Engineer: The target is a lipoprotein from Bacteroidota, or possibly one domain of it. Its site combines acidic loop and strand residues with aromatic and aliphatic patches, and the binder is an antibody Fv.

Target sequence: MNNINKTIMFFLSFVLFSCNENLSLNEKDVIKYDYLKPFLISNKTDFEGKHNIDTEDFEFSYEVVNTKRVLNEIDEKAKRESWHKRNLNTNTISYSKEIEIFKSELSLVVVNIKILENDNRIYFEIK

Starting design: VH: QVQLKESGPGLVAPSQSLSITCTVSGLSLLFVSMNWVRQPPGKGLEWLGMITVVGLTVYNSTLKSRLSISKDNSKSQIFLKMNSLQTIDDARYYCVRLVMAGPKPEYWGQGTLVTVSA VL: QAVVTQESALTTSPGETVTLTCRSSTGAVTEGNKANWVQEKPDHLFTGLIGATSNRFPGVPARFSGSLIGDKAALTITGAQTEDEAIYFCALRINLGVVFGGGTKLTVL

Here is the predicted structure of the unmutated complex.
């Protein structure tokens, strides 16, 4: 094998063997979290999710027919549930809320929504 | 303040099953993963497995066939079940908020001693 | 079946710097192994020190630091104190599992 092929095989081997600390999530795993309800709209298909076992971060995405309409629906629901909205970039919207993790202690939860041009899939990162 | 308290049977007959309950206060199990670790007398630590925030489990591969970890978020409890105990399973069993990433605090329970009597 | 290896015992003196190491049978320890260090004192008192190789947990004295040195994870105690006499375990994330080392008994004379 030449040096380029060895490098490619090394990176692929490293990726495949070294760190797969994400577990797949189904929608049923995420709907348990009442505070995430605004982000889990009913008219969606092809839910995909993953959970990092060390950082405890969630990621999920789903397809919708009309991204603009769904983003407006999410915004209305998030406002009703007192989420604070921030537009981070042209393609990224952030919502934040303090959630009680135990009695009298709050933790800041951030939901980042990413939309790609010409894509009917909405991406969520929960931190 | 955070407390992790294990409660187990103390003494278990050979070939029987072990059940241990960890009661958690000061943390919501919706937001933290939890681990089980054991220490045989005079020996080192052995990781048994974990339960993630969403209830998915990962087990020590050498013990997987005998282990079951579950939780009840509303009761703030995590459960360890281990089948077919033998004297090699004598240990102090700990529930642990083990932190491998991020700036979060790590917490250890006091442990509960389990002895497999012949 | 990964094996994580630590020195069985080390001796130091108050004020000295001592380094404990943590080696993996699967290869060089990297940031992806997320080395974790925990201290055991009598009677069965476990205190987390370091996570993610070098991240000191809240309340842990600044004399404890974590790093990678060569192919190993390392816990360094800069200016050891008599109360640091304890057993120190490292743990590594290897695939989805966690593997503890055998522990290092540190004596401070």
């Amino acid at each position: 094998m030449n040096n380029i092929n060895k490098t490619i095989m090394f990176f692929l081997s490293f990726v495949l063997f070294s760190c797969n600390e994400n577990l797949s999530l189904n929608e049923k795993d995420v709907i348990k979290y009442d505070y995430l309800k605004p982000f889990l709209i009913s008219n969606k298909t092809d839910f995909e999710g993953k959970h990092n076992i060390d950082t405890e971060d969630f990621e999920f995405s789903y397809e919708v027919v009309n991204t603009k309409r769904v983003l407006n629906e999410i915004d209305e629901k998030a406002k009703r549930e007192s989420w604070h909205k921030r537009n981070l970039n042209t393609n990224t919207i952030s919502y934040s809320k303090e959630i009680e993790i135990f009695k009298s202690e709050l933790s800041l939860v951030v939901v980042n929504i990413k939309i790609l041009e010409n894509d009917n899939r909405i991406y969520f990162e929960i931190k | 303040q955070v407390q992790l308290k294990e409660s187990g049977p103390g003494l278990v007959a050979p070939s029987q099953s072990l059940s241990i309950t960890c009661t958690v206060s000061g943390l919501s199990l919706l937001f933290v993963s939890m681990n089980w670790v054991r220490q045989p007398p005079g020996k080192g630590l052995e990781w048994l497995g974990m339960i993630t925030v969403v209830g998915l489990t990962v087990y020590n591969s050498t013990l997987k066939s005998r282990l079951s970890i579950s939780k009840d978020n509303s009761k703030s409890q995590i459960f360890l079940k281990m089948n077919s105990l033998q004297t090699i399973d004598d240990a102090r069993y700990y529930c642990v908020r083990l932190v491998m990433a991020g700036p979060k605090p790590e917490y250890w329970g006091q442990g509960t001693l389990v002895t497999v009597s012949a | 079946q990964a094996v994580v290896t630590q020195e069985s015992a080390l001796t130091t003196s108050p004020g000295e710097t001592v380094t404990l190491t943590c080696r993996s049978s699967t290869g060089a320890v990297t940031e992806g192994n997320k080395a974790n260090w925990v201290q055991e004192k009598p009677d069965h008192l476990f205190t987390g020190l370091i996570g993610a190789t070098s991240n000191r947990f809240p309340g842990v004295p600044a004399r404890f630091s974590g790093s990678l040195i060569g192919d190993k994870a390392a816990l360094t105690i800069t200016g050891a104190q008599t109360e640091d006499e304890a057993i120190y375990f490292c743990a590594l994330r290897i695939n989805l599992g966690v593997v503890f080392g055998g522990g290092t008994k540190l004596t401070v004379l």

Analyst: Every structure and binding verdict here comes from computation, not experiment. H: and L: mark the antibody's heavy and light chains, each numbered sequentially; target residues have no prefix.

Engineer: In CDR-H1, H:L30 touches Y33 and bonds to it through the backbone, while H:F31 lies against Y35, I99 and I101. What do H:L30F and H:F31L do together?

Analyst: Predicted binding is weaker. H:F30 still touches Y33 but loses the hydrogen bond, and H:L31 reaches only I101. Either loss could be responsible.

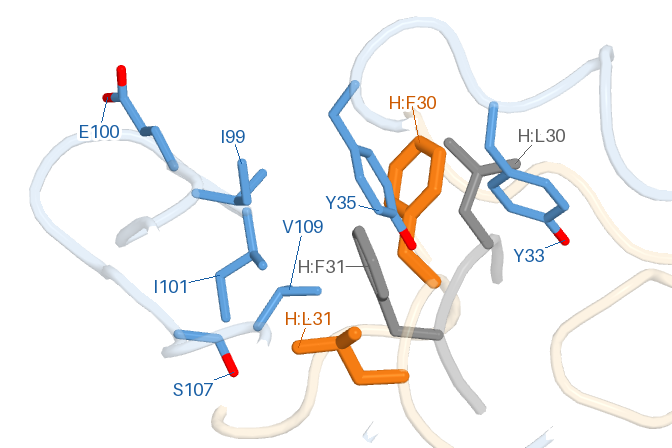
H:L30F and H:F31L near Y33, Y35, I99 and I101, with old side chains gray, new ones orange and target residues blue. Throughout, dashed lines are the polar contacts of just the one model drawn; some don't hold up in repeat predictions, and the text doesn't count them.

Engineer: In CDR-H3, H:A101 contacts D54 and T55; H:K104 bonds to the T55 backbone and forms a salt bridge with E56. What about H:A101H with H:K104H?

Analyst: The calculation disfavors them. H:H101 keeps the same neighbors, but H:H104 has no lasting contact. Histidine, shorter and mostly neutral, probably cannot replace lysine's charge pairing.

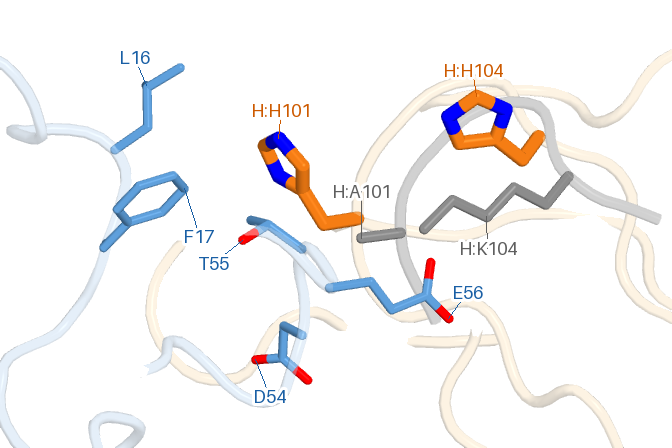
H:A101H and H:K104H beside D54, T55 and E56.

Engineer: Suppose H:K104H comes with L:L96Y, whose CDR-L3 leucine rests on E21 and L23?

Analyst: Predicted binding is about level, so the starting design remains the incumbent. L:Y96 adds I53 and a hydrogen bond to the N22 backbone. However, H:H104 only grazes E56, and an H:S33 bond to E56 and the L:K34 salt bridge to E21 disappear. Gains and losses may cancel.

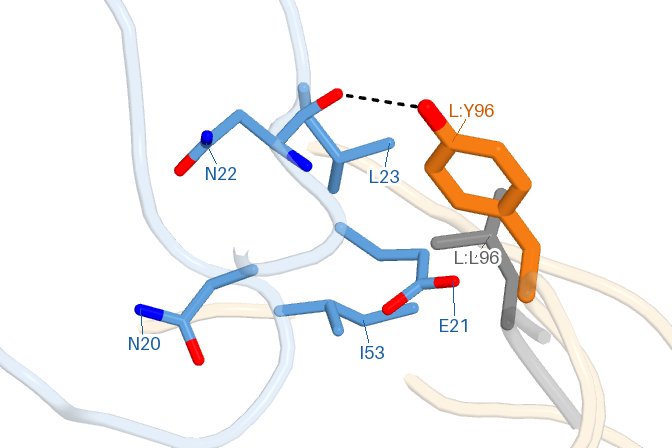
L:L96Y among E21, N22, L23 and I53.

Engineer: In CDR-H1, H:L27 brushes I101 and F102, and H:L30 holds Y33. How do H:L27I and H:L30V fare?

Analyst: This variant is disfavored by the calculation. H:I27 stays peripheral, while H:V30 touches Y33 and Y35 without the backbone hydrogen bond. Branching close to the backbone may shift the loop.

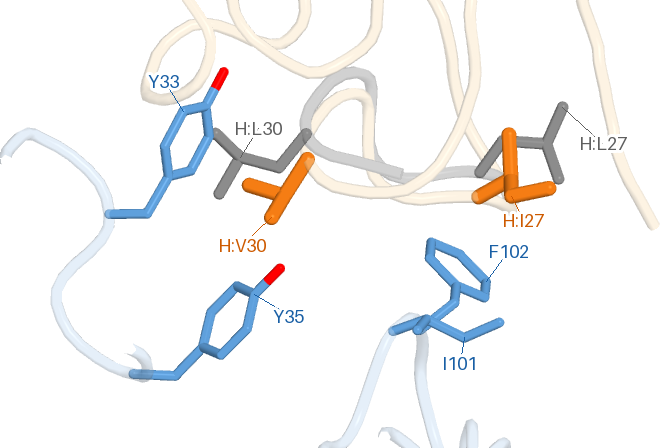
H:L27I and H:L30V with Y33, Y35, I101 and F102.

Engineer: And H:F31Y alone, adding a hydroxyl to the ring against Y35, I99 and I101?

Analyst: Predicted binding is stronger, making this the incumbent. Tyrosine keeps Y35 and I101 but drops I99, so the contacts don't explain the gain. The hydroxyl might suit a partly exposed position.

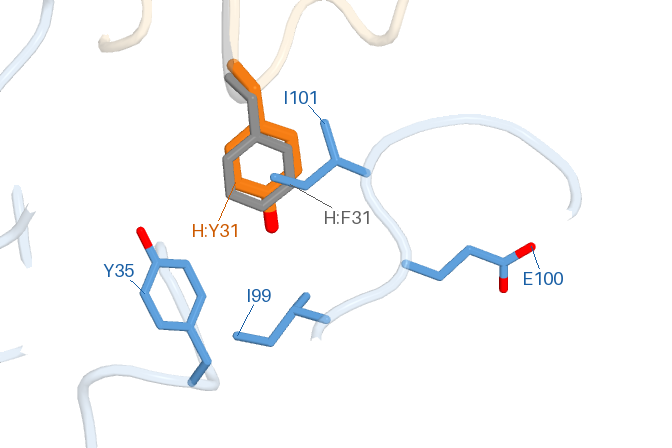
H:F31Y beside Y35, I99 and I101.

Engineer: With that carried forward, L:L96 touches N20, E21 and L23. What does L:L96K give?

Analyst: Weaker predicted binding. Lysine retains only L23 and makes no salt bridge with E21. L:K34 also stops packing against D54, though H:V53 gains H51. Leucine's broader nonpolar surface probably fits better.

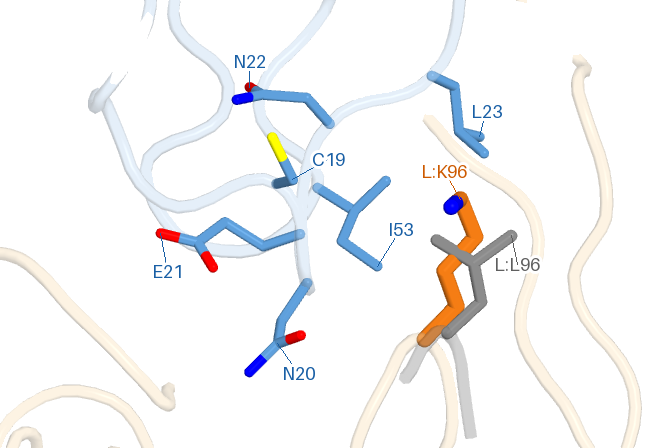
L:L96K near N20, E21 and L23.

Engineer: What if L:L96K is joined by H:T52V, where the CDR-H2 threonine contacts H51?

Analyst: The calculation again prefers the incumbent. H:V52 adds L23 and I53, and L:K96 touches L23 and bonds to the N22 backbone. Other contacts appear too, but H:L30 loses its hydrogen bond to Y33. Extra contacts need not mean a better fit.

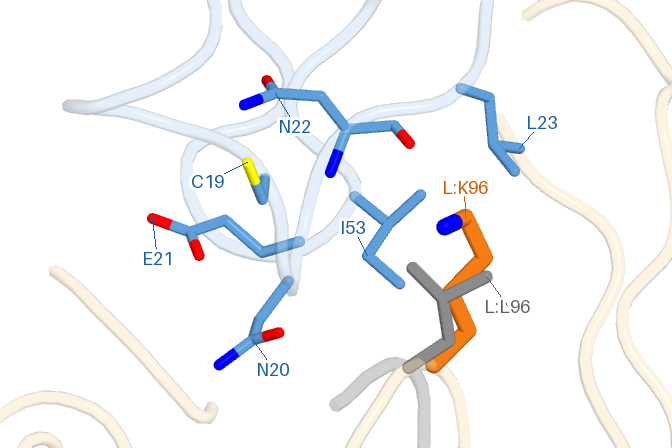
L:L96K with N22, L23 and I53.

Engineer: H:Y31 sits against Y35 and I101, and H:R97 in CDR-H3 pairs with E56. How about H:Y31H plus H:R97K?

Analyst: Predicted binding is much weaker. Both replacements keep those partners, so the contacts leave this unexplained. The larger ring or arginine's broad charged group may matter.

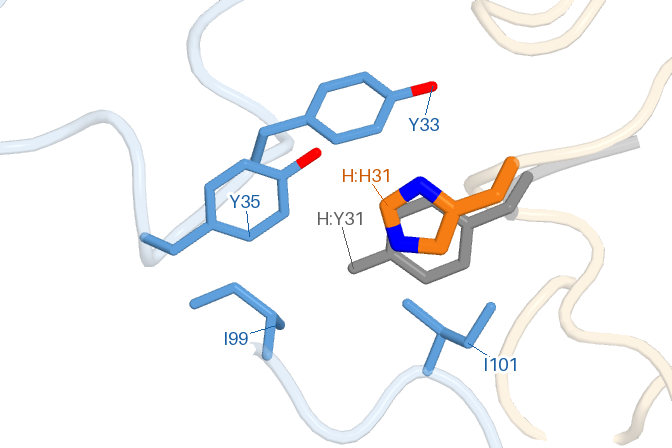
H:Y31H near Y33, Y35 and I101.

Engineer: H:S33 in CDR-H1 hydrogen-bonds to E56 through both backbone and side chain. What happens with H:S33K?

Analyst: The calculation strongly disfavors it. Lysine contacts I53 and D54 and bonds to the D54 backbone, abandoning E56. Despite its complementary charge, it is probably too long for serine's place.

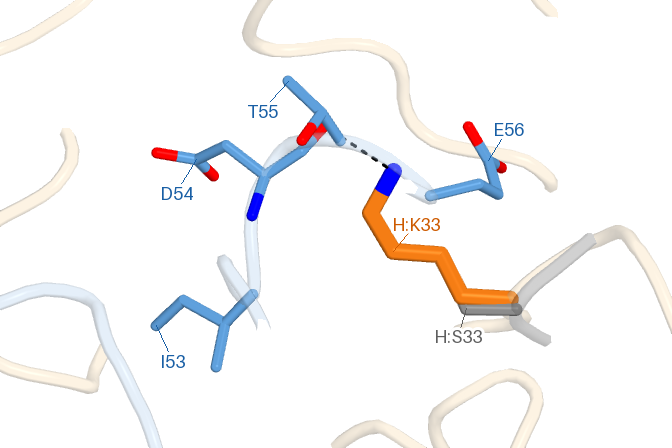
H:S33K beside I53, D54 and E56.

Engineer: And H:L30K, at the leucine that holds Y33?

Analyst: Binding is predicted to weaken. The Y33 packing and bond survive, H:V2 gains F102, and backbone bonds form to I101 and K103. These contacts offer no explanation, though partly burying a charge could be costly.

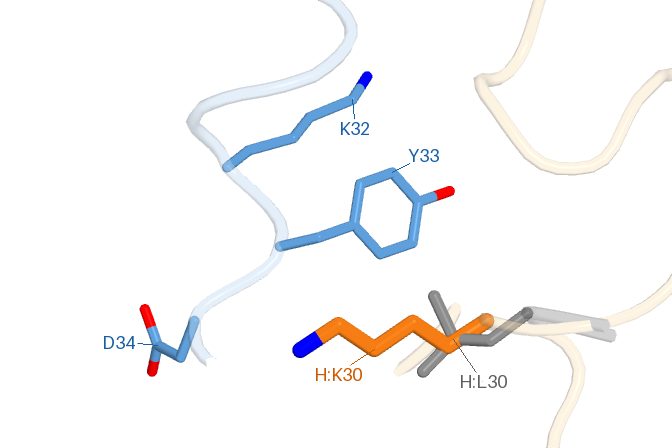
H:L30K alongside K32, Y33 and D34.

Engineer: H:G26 in CDR-H1 skims F102, while L:R93 in CDR-L3 leans on I53 and forms a salt bridge with D54. What follows from H:G26S with L:R93H?

Analyst: Far weaker predicted binding. H:S26 still hardly meets F102. L:H93 touches E21 and I53 but offers D54 only a hydrogen bond. The lost charge pair is the likelier cause, although the changes aren't separated.

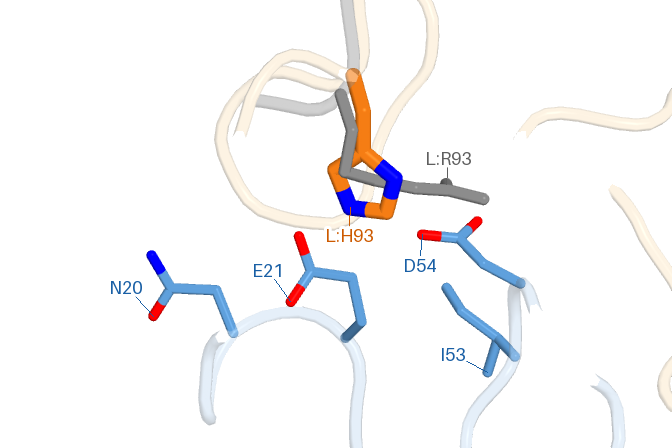
L:R93H among E21, I53 and D54.

Engineer: H:M50 in CDR-H2 also touches I53. How does H:M50L with L:R93Y compare?

Analyst: It is heavily disfavored by the calculation. No reliable binding arrangement emerges, so its contacts are unknown. Removing the charge facing D54 could again contribute, as could losing methionine's flexibility.

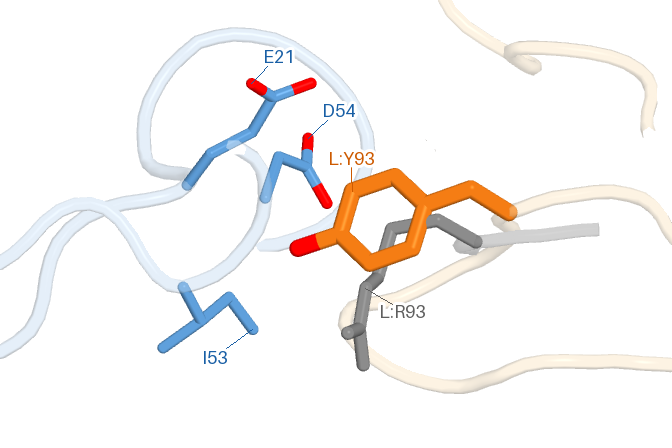
L:R93Y with E21, I53 and D54.

Engineer: What about H:G26F with L:G32A? The first glycine skims F102, and the second, in CDR-L1, just reaches E21.

Analyst: The calculation favors this variant, and both changes enter the incumbent. H:F26 settles against F102, while L:A32 remains marginal at E21. Aromatic packing plausibly supplies the gain, but neither change appears alone.

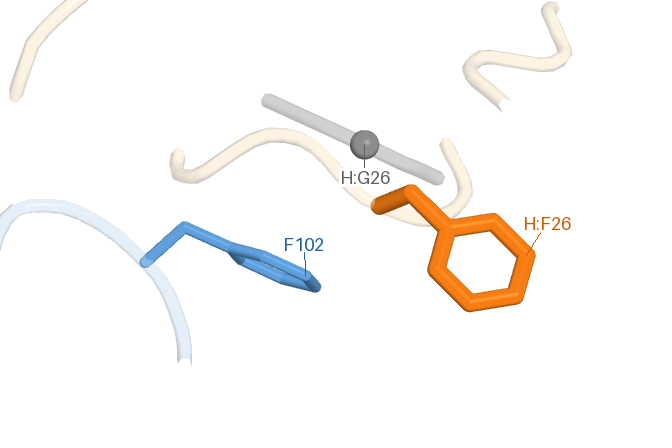
H:G26F beside F102.

Engineer: In this incumbent, H:V54 of CDR-H2 nestles among L25, D29, Y33, H51 and F58, with a backbone hydrogen bond to K32. What does H:V54F do?

Analyst: Predicted binding weakens. The ring adds V30, but the K32 bond goes, along with packing of H:Y31 on Y33, H:T52 on I53 and H:V53 on F58. Its bulk probably displaces the neighbors.

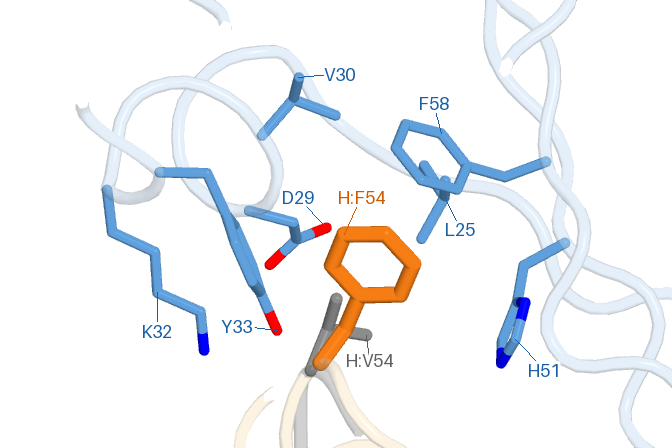
H:V54F among L25, V30, K32, Y33 and F58.

Engineer: And H:V54F together with L:N33Q, at a CDR-L1 position lacking any stable target contact?

Analyst: That is also disfavored by the calculation. L:Q33 remains unengaged, and H:F54 again gains V30 while losing K32. H:S28 gains a bond to the I101 backbone, but H:Y31 loses Y33, and H:T52 loses I53 and its hydrogen bond to H51. Crowding again seems likely.

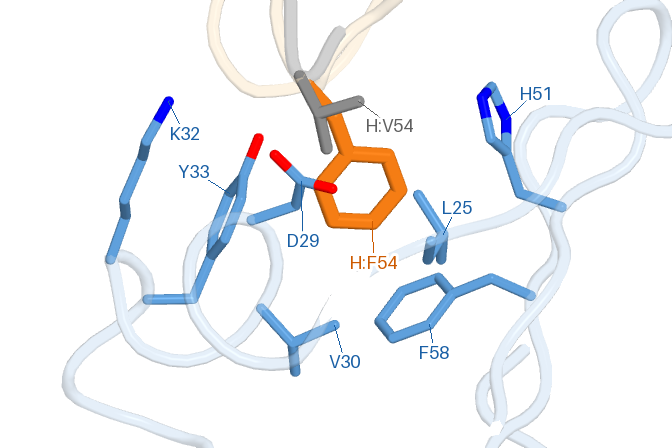
H:V54F with D29, V30, K32, Y33 and H51.

Engineer: H:F26 lies against F102. What comes of H:F26P?

Analyst: Predicted binding is much weaker. Proline still touches F102, but it lacks the aromatic face and restricts the backbone, either of which could hurt.

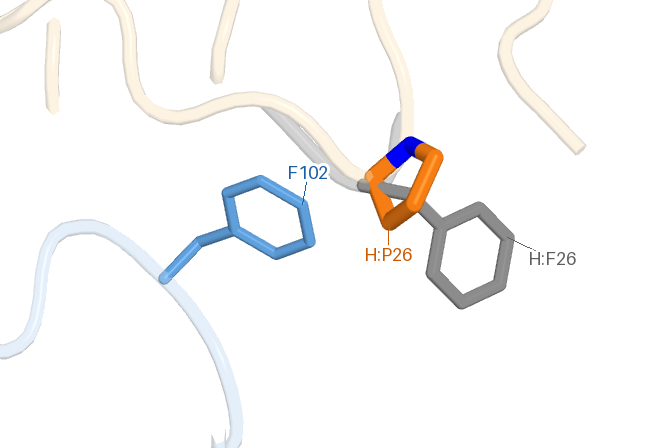
H:F26P next to F102.

Engineer: Which design comes out best overall?

Analyst: The one carrying H:G26F, H:F31Y and L:G32A. Its predicted binding is far stronger than the starting design's, and its interface is modelled with confidence.

Final design: VH: QVQLKESGPGLVAPSQSLSITCTVSFLSLLYVSMNWVRQPPGKGLEWLGMITVVGLTVYNSTLKSRLSISKDNSKSQIFLKMNSLQTIDDARYYCVRLVMAGPKPEYWGQGTLVTVSA VL: QAVVTQESALTTSPGETVTLTCRSSTGAVTEANKANWVQEKPDHLFTGLIGATSNRFPGVPARFSGSLIGDKAALTITGAQTEDEAIYFCALRINLGVVFGGGTKLTVL

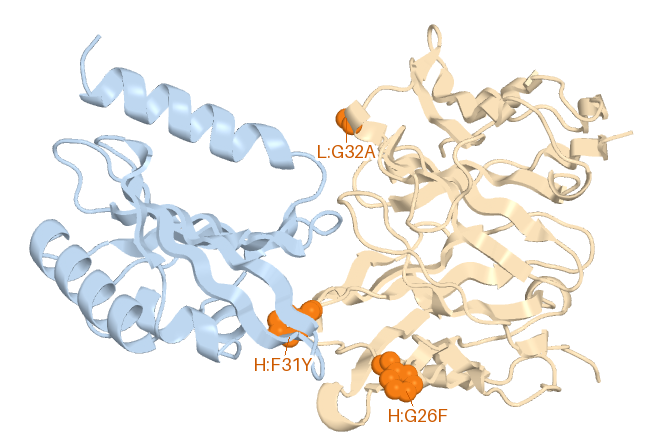
The whole final complex, with the target pale blue, the binder pale orange, and the H:G26F, H:F31Y and L:G32A side chains as orange spheres.

Engineer: So what does this target want from a binder?

Analyst: The predictions favor precisely placed polar partners for its acids: small H:S33 with positive H:R97 and H:K104 at E56, L:R93 at D54, and L:K34 between D54 and E21. On its nonpolar patches they favor aromatic rings, H:Y31 against Y33, Y35 and I101 and probably H:F26 against F102. They also favor keeping leucine at H:30, compact valine at H:54 and an uncharged packing residue at L:96.

They disfavor lysine at H:30, H:33 or L:96, a bulky ring at H:54 and proline at H:26. Replacing H:R97 or L:R93 also looks costly, though that evidence comes only from paired changes. A nearby acid is not enough reason to add a positive charge, and a new contact may not repay the hydrogen bond it displaces.